Mutational analysis of a nanobody designed against a DUF1828 protein

The starting design is a 124-residue nanobody directed at a DUF1828 domain-containing protein from Betaproteobacteria.

Target sequence: MNCANLLENLGFDCAPRENGALRLWSPFTFDDGEHLGLFLEPLGDDRWLVTDHADTLMHASALGAKLSKPRLEGIRKRFPAVNLSDGGALRATAAQADLPSVVAAVLNTAIAISHSEASWLPKAGEERFIQSVGRELQSVAGAHLQRNVSVQGVSGHQLEFPLVIDLPDVGRHYIQPVASGDEHVDWGNVYKAGGKMLDLKSAGADEHQRIVVIEDMPGDEELGKAITFLSVTTSVLLFSHRMQWLERFRLAA

Starting nanobody: QVQLVESGGSLVQPGGSLRLSCAASGRTSSIKSMGWFRQAPGKEREFVAAITWSDGSTNYADSAKGRFTLSRDNTKNTVYLQMNSLKPDDTAVYYCAAFAASVTSEYSNYYVYWGQGTQVTVSS

Structure prediction before any mutation:
């Protein structure tokens, strides 16, 4: 093995296309294994356009990531040598002598976006709501509030609970906040919480120990159905009505 | 399936008293709280009172505080609304409703099970 053989086998592939264009594939991947790639298009006068044709941000959008204005501006600020179009395309132009360095710059930008897309998923909204419920519970439970507790399920798999409270008089409470969608119940979050609590029930926790706190909205027509579904295996509490139930978790002096 | 049946609605004079009952039957283990709503002709349905099944905690609308008392009998799966010092403005159809969450709520769209209602008329 020498340096030439090593570089040849890194996994870059480049194929000619119509009108002198080139299709470049890289060895770098999104988390799902899909390869990052670019298009090199001649502009005449020994100049080239290097672009991803918006493939990178389209991949993020297809996973459900939210491409907000602050996120797009953050990309522009971090990578000023690469233009991000309104349509989401990464673009840069190059003289032929600079083409390799411009290709590297656009690819570097695409790689950086590929690493950020997980943080742009709706899962971040779940963490926001977990933190909100946790702050409220902290105010009454103090040191008895535990975070990110692993509990063994009936199958032997570990169940992660973001919030757990141990009270001397009533025992341990496993608390799963369930974040809403933008304007409606997020049925994915509801089903996920329901399945987790069913596993916990099978491991021996009583219904009063299995608690869901729903992020409710009064105008949501689906809320009653979600509450009814979750109530089969859990005690369901509503975040908007937290003044009715927070004191249940207060440590007696 | 849960069925709710109201009873006790009638005509009474101003200042009088009336006791409404709501009996739950069917799959009653899914009920965690119950409440009363009312609707006067041409008006929207409004919250009156609700009670949590497990600990008997109650919540009353401002118009009901001090005059109405909500109680439960878990052995009969029944809630009672004792209405005192009745006023003409209390005239309405009173609906019993049931809820699967371990809290009370004034929001009628949260309640999944509803009775057919019982008429209360306060008139001289």
């Amino acid at each position: 093995m020498n340096c030439a053989n090593l570089l040849e086998n890194l996994g870059f592939d480049c194929a000619p296309r119509e009108n002198g264009a080139l299709r470049l594939w890289s060895p770098f991947t999104f988390d799902d294994g899909e390869h990052l790639g670019l298009f090199l298009e001649p502009l005449g006068d020994d100049r080239w356009l290097v672009t991803d044709h918006a493939d990178t941000l389209m991949h993020a959008s297809a996973l459900g990531a939210k491409l907000s204005k602050p996120r797009l501006e953050g990309i522009r600020k971090r990578f000023p040598a690469v233009n991000l179009s309104d349509g989401g395309a990464l673009r840069a132009t190059a003289a032929q002598a600079d083409l390799p360095s411009v290709v590297a710059a656009v690819l570097n930008t695409a790689i950086a976006i590929s690493h950020s897309e997980a943080s742009w998923l709706p899962k971040a909204g779940e963490e926001r709501f977990i933190q909100s419920v946790g702050r409220e519970l902290q105010s009454v439970a103090g040191a008895h509030l535990q975070r990110n507790v692993s509990v063994q399920g009936v199958s032997g798999h570990q169940l992660e609970f973001p919030l757990v409270i141990d009270l001397p008089d009533v025992g341990r409470h496993y608390i799963q906040p369930v974040a809403s969608g933008d304007e409606h119940v997020d049925w994915g979050n509801v089903y996920k919480a329901g399945g987790k609590m069913l596993d916990l029930k099978s491991a021996g926790a009583d219904e009063h120990q299995r608690i869901v706190v729903i992020e409710d909205m009064p105008g949501d027509e689906e809320l009653g159905k979600a509450i009814t579904f979750l109530s089969v295996t859990t005690s369901v509490l509503l975040f908007s009505h937290r003044m009715q139930w927070l004191e249940r978790f207060r440590l007696a002096a | 399936q849960v069925q709710l049946v109201e009873s006790g609605g009638s005509l009474v004079q101003p200042g009088g008293s009336l006791r409404l009952s709501c009996a739950a039957s069917g799959r009653t283990s899914s009920i965690k709280s119950m409440g009363w709503f009312r609707q006067a002709p041409g008006k929207e349905r409004e919250f009156v009172a609700a009670i949590t099944w497990s600990d008997g905690s109650t919540n009353y609308a401002d118009s009901a505080k001090g005059r109405f008392t909500l109680s439960r009998d878990n052995t009969k799966n029944t809630v009672y609304l004792q209405m005192n010092s009745l006023k003409p403005d209390d005239t309405a159809v009173y609906y019993c409703a049931a809820f699967a969450a371990s809290v009370t709520s004034e929001y009628s769209n949260y309640y999944v099970y509803w009775g057919q209602g019982t008429q209360v008329t306060v008139s001289s």

Residues are numbered sequentially along each chain, not by an antibody scheme. All structures and effects on binding described here come from computation rather than experiment.

The nanobody engages mainly through CDR3, which includes positions 99 to 113. Its Ser102 pairs backbones with target strand residue Val236, while Phe99, Ala100, Val103 and Tyr110 cover a hydrophobic patch that includes target Leu223, Ile227 and Leu238. Binder residues 104 to 107 gather around target His241 and Gln244, and Asn109 reaches the loop around target Pro218. From CDR1, Lys32 forms a salt bridge with target Glu207.

Round 1. With Ser30Leu+Ile31Thr in CDR1, the nanobody is predicted to bind more readily than the starting design. Neither original residue makes a lasting contact, nor does Thr31, but Leu30 grazes target Ser231 and Val232, and binder Ala100 gains target Thr228. Added nonpolar contact may help, although the two mutations are not separated. Both are carried forward.

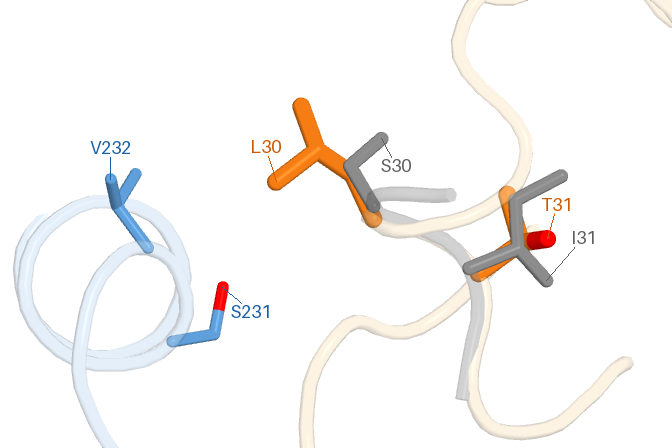
Ser30Leu+Ile31Thr beside target Ser231 and Val232, with old side chains gray, new ones orange and target residues blue. These views use one predicted model apiece and draw its polar contacts as dashes; the text follows the consensus of the predictions, so the two can differ.

Round 2. Ala100Phe+Glu106Ser greatly impairs predicted binding relative to the best design so far, and is discarded. No reliable pose emerges. Phenylalanine may be too large where alanine meets target Ile227 and Thr228, and serine may be too short to keep glutamate's hydrogen bond to target His241.

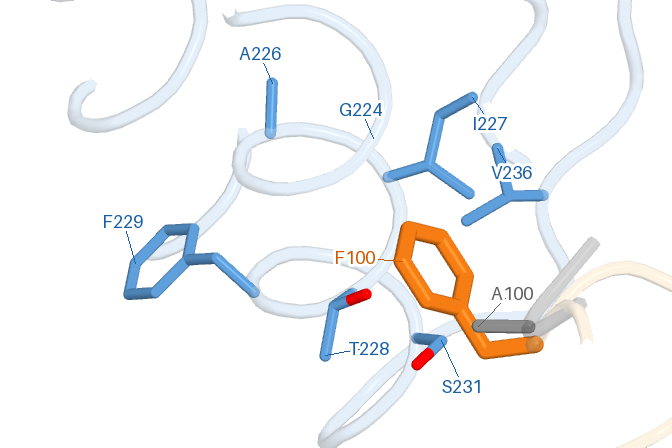
Ala100Phe laid onto the earlier design's pose, near target Ile227, Thr228 and Ser231.

Round 3. Modeling suggests that Thr104Leu+Asn109Pro loosens binding severely, so the pair is dropped. The complex cannot be placed with confidence. Leucine lacks the hydroxyl that threonine offers target Gln244, while proline lacks asparagine's hydrogen bond donors for the backbone of target Pro218 and Asp220. Either loss could matter.

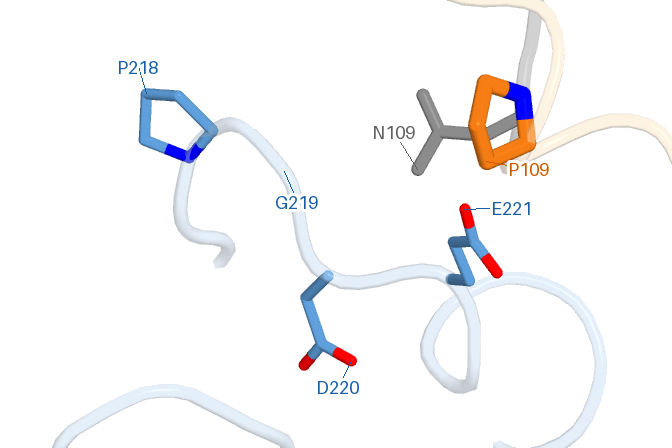
Asn109Pro beside target residues Pro218 to Glu221.

Round 4. Carrying Ser102Ala+Tyr107Lys, the nanobody is expected to bind far less readily, and neither mutation is kept. Ala102 preserves the backbone pairing with target Val236, but Lys107 abandons tyrosine's packing against target Pro218 and His241. Binder residues 106, 109 and 110 also lose contacts there, suggesting that the aromatic ring supports its neighbors.

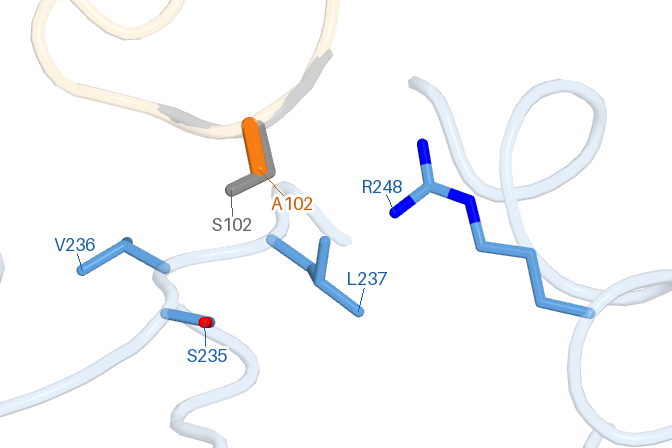
Ser102Ala beside target Val236 and Arg248.

Round 5. Phe99Pro+Val103Gln sharply weakens computed binding and is set aside. The variant has no dependable pose. Proline constrains the backbone and removes a ring lying on target Ile227 and Leu238, while glutamine brings a polar amide to target Leu238 and Trp245. Their separate effects are unknown.

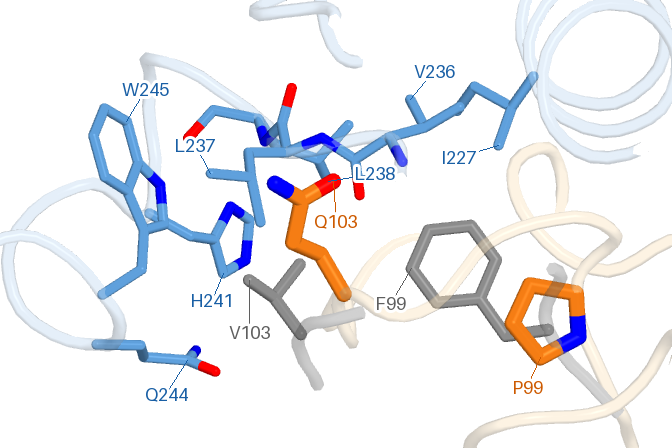
Phe99Pro+Val103Gln laid onto the earlier design's pose, near target Ile227, Leu238 and Trp245.

Round 6. The modeled complex indicates much looser binding for Phe99Tyr+Tyr110Leu, which is not retained. Tyr99 keeps target Ile227 but loses Leu238. Tyr110 hydrogen-bonds to target Asp216 and packs against Pro218, Leu223 and Leu238, whereas Leu110 reaches only Leu223. This broader loss is the likelier cause.

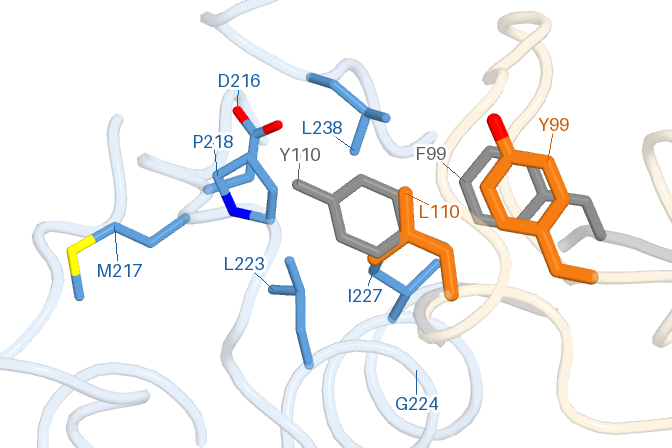
Phe99Tyr+Tyr110Leu among target Asp216, Leu223, Ile227 and Leu238.

Round 7. Given Phe99Leu alone, the nanobody is predicted to bind more readily, and this becomes the best design so far. Leucine stays against target Ile227 and gives up Leu238. The contacts do not explain the gain, but the position evidently needs no aromatic ring.

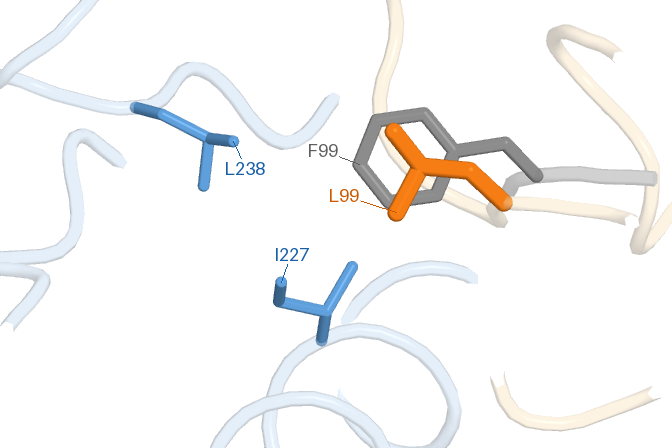
Phe99Leu beside target Ile227 and Leu238.

Round 8. Val103Ala leaves predicted binding about the same, so valine stays. Alanine still touches target Leu238 but no longer His241 or Trp245, and binder Ser102 loses its pairing with target Val236. These contacts appear dispensable in this setting.

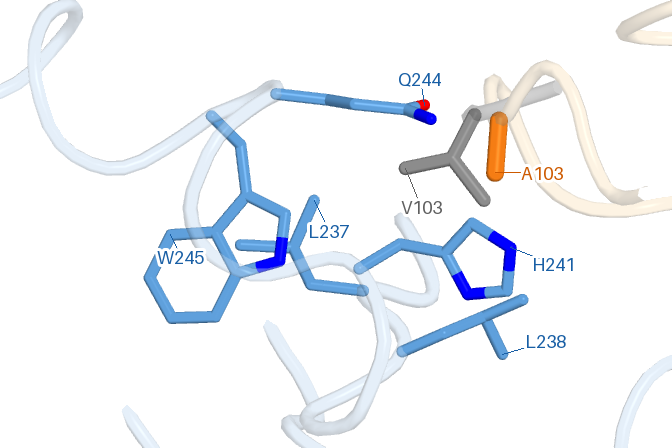
Val103Ala near target Leu238, His241 and Trp245.

Round 9. Modeling suggests that Ser102Gly+Asn109Asp loosens binding, and the pair is rejected. Gly102 maintains the pairing with target Val236. Asp109 exchanges asparagine's backbone hydrogen bonds at target Pro218 and Asp220 for one at Gly219. A carboxylate cannot donate to carbonyls and may suit this acidic loop poorly, though glycine's flexibility could also contribute.

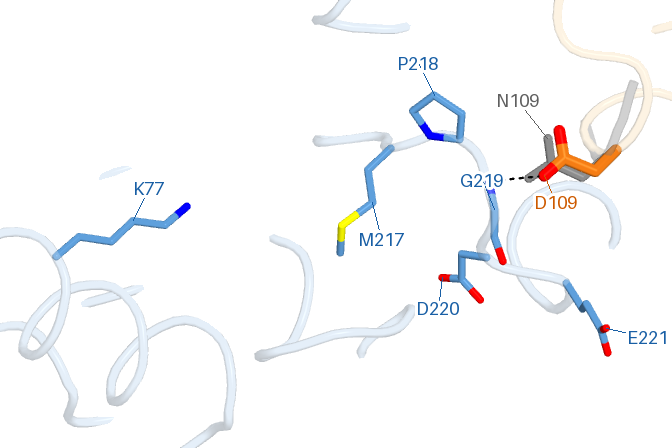
Asn109Asp beside target Pro218, Gly219 and Asp220.

Round 10. With Ser105Gly+Asn109Phe, the nanobody is expected to bind much less readily, so neither mutation is adopted. Gly105 loses serine's hydrogen bond to target His241. Phe109 trades asparagine's hydrogen bonds for packing on target Pro218, Gly219 and Leu223 and a backbone bond to Gly224. Binder Tyr110 gains contacts while Ala101, Ser102 and Tyr107 lose some, suggesting that CDR3 has shifted.

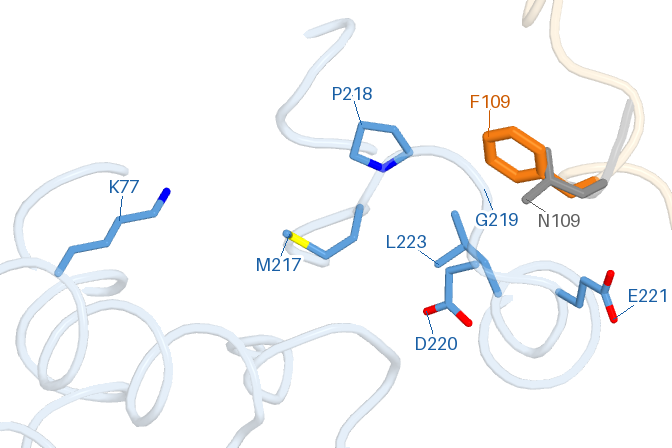
Asn109Phe near target Pro218, Gly219 and Leu223.

Round 11. Asn109Ile impairs computed binding and is discarded. Isoleucine rests against target Gly219 and Asp220 without asparagine's hydrogen bonds. Because this mutation stands alone, it is the clearest evidence that the target loop prefers the polar amide to nonpolar packing.

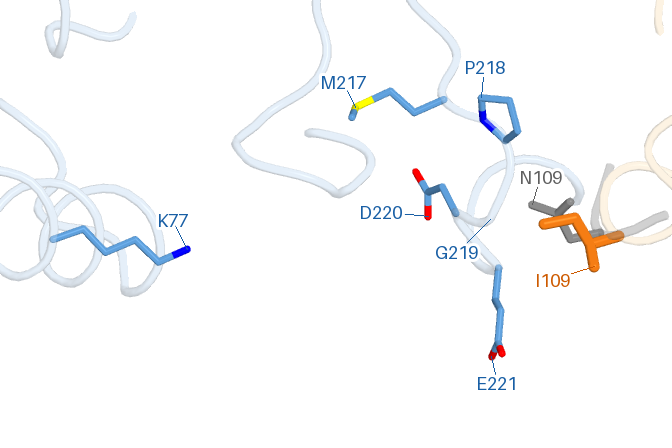
Asn109Ile beside target Gly219 and Asp220.

Round 12. The modeled complex points to far weaker binding for Ala100Phe+Thr104Leu, which is dropped. Leu104 retains only the backbone hydrogen bond to target Gln244. Phe100 touches target Thr228, but both it and binder Leu99 lose Ile227, as though the added bulk lifts the loop off the target helix.

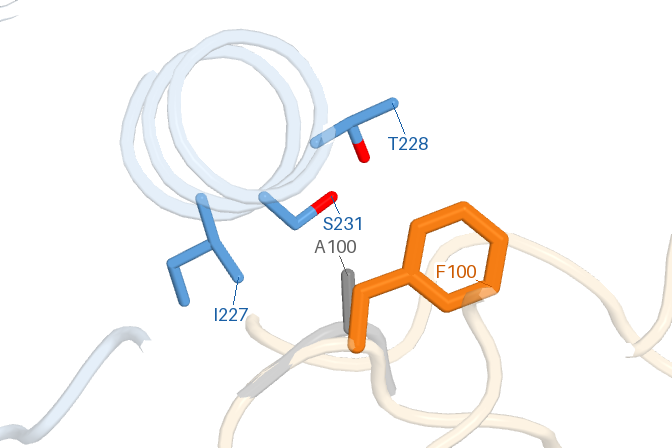
Ala100Phe beside target Ile227, Thr228 and Ser231.

Round 13. Bearing Asn109Gly+Tyr110Leu, the nanobody is predicted to bind far less readily, and the variant is abandoned. No trustworthy pose is found. The pair strips away both side chains that hydrogen-bond to the target loop from Asp216 to Asp220, plausibly leaving this end of CDR3 unanchored.

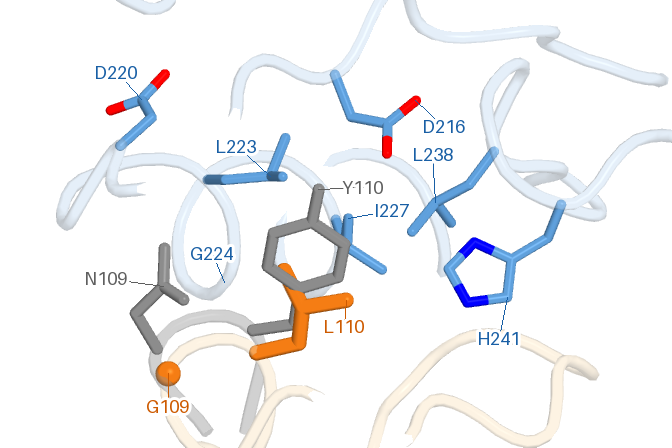
Asn109Gly+Tyr110Leu near target Asp216, Asp220 and Leu223.

Round 14. Leu30Phe+Ser105Asn weakens predicted binding and is not kept. Phe30 packs more fully against target Thr228 and Val232, while Asn105 keeps serine's hydrogen bond to target His241 but not its packing. Binder Ala101 and Ser102 lose contacts with the target strand, so either larger residue may disturb the fit.

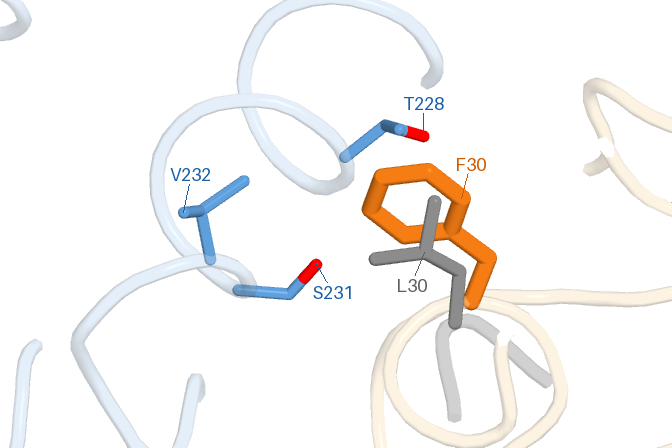
Leu30Phe beside target Thr228, Ser231 and Val232.

Round 15. Modeling suggests that Ala100Leu+Glu106Arg loosens binding greatly, so both are set aside. Arg106 loses glutamate's hydrogen bond to target His241. As with phenylalanine, Leu100 keeps target Thr228 while it and binder Leu99 lose Ile227, again hinting at crowding.

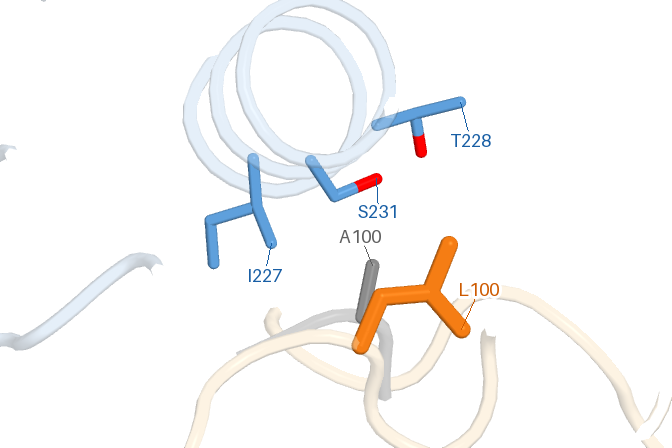
Ala100Leu beside target Ile227, Thr228 and Ser231.

Round 16. With Ala100Gly+Tyr113Thr, the nanobody is expected to bind more readily, and both mutations are carried forward. Gly100 only brushes target Ile227, Ser231 and Val236, and Thr113 drops tyrosine's faint contact with target Thr228. Binder Val112 now packs on that threonine, and binder Thr104 gains a backbone hydrogen bond to target His241. Less bulk may let CDR3 settle closer, though neither mutation can be credited alone.

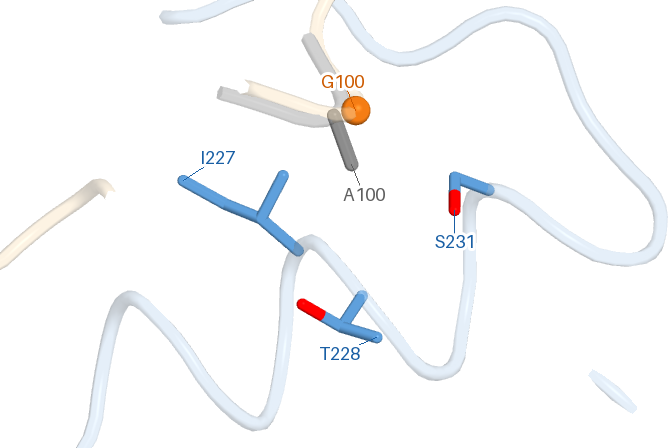
Ala100Gly beside target Ile227, Thr228 and Ser231.

Round 17. Tyr107Trp+Tyr110Lys severely impairs computed binding and is rejected. The pose is too uncertain to assign contacts. Tryptophan may not fit tyrosine's place against target Pro218 and His241, and lysine puts a charge where a ring covers target Leu223, Ile227 and Leu238.

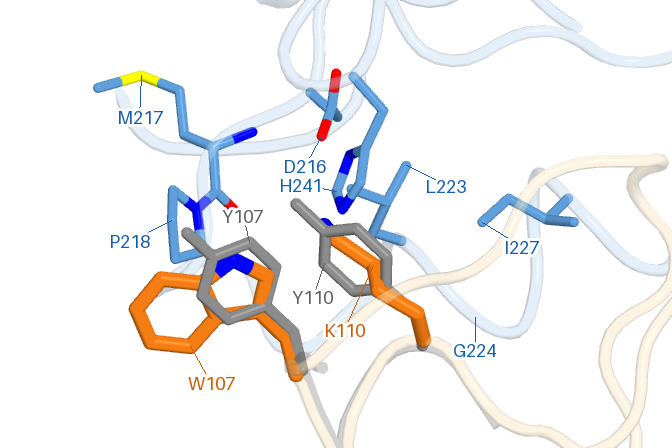
Tyr107Trp+Tyr110Lys laid onto the earlier design's pose, near target Asp216, Pro218, Leu223 and His241.

The best design overall comes from round 16 and carries Ser30Leu+Ile31Thr+Phe99Leu+Ala100Gly+Tyr113Thr. Its interface is modeled with confidence, and its predicted binding is far stronger than that of the starting design.

Final nanobody: QVQLVESGGSLVQPGGSLRLSCAASGRTSLTKSMGWFRQAPGKEREFVAAITWSDGSTNYADSAKGRFTLSRDNTKNTVYLQMNSLKPDDTAVYYCAALGASVTSEYSNYYVTWGQGTQVTVSS

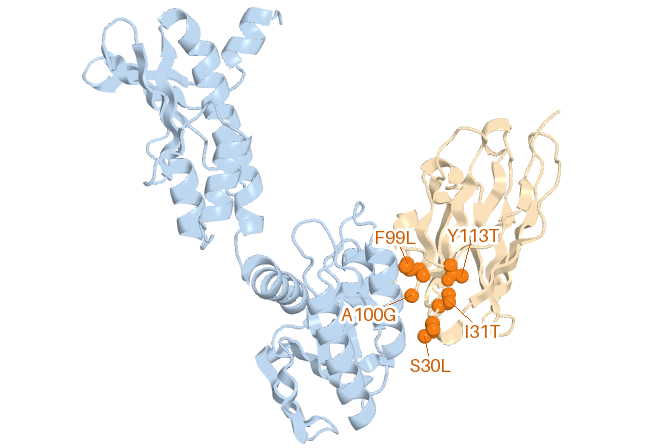
The final complex, with the target pale blue, the binder pale orange and side chains that differ from the start shown as orange spheres.

For this target, the predictions favor a CDR3 that lies close to the Ile227 helix and pairs its backbone with the Val236 strand. On the binder, they favor leucine at 99, very little bulk at 100, a small nonpolar residue at 103 and a leucine at 30 reaching target Val232. Tyr110 spans the hydrophobic patch and hydrogen-bonds to target Asp216, Tyr107 rests on target Pro218 and His241, and Asn109 hydrogen-bonds to the acidic loop's backbone. Thr104, Ser105 and Glu106 supply polar partners for target Gln244 and His241, while the Lys32 salt bridge persists but is untested. The predictions disfavor large side chains at 100, replacement of Asn109 or either of these tyrosines, and removal of the polar groups at 104 to 106. Only the preferences at 99, 103 and 109 rest on single mutations; the others are inferred from pairs.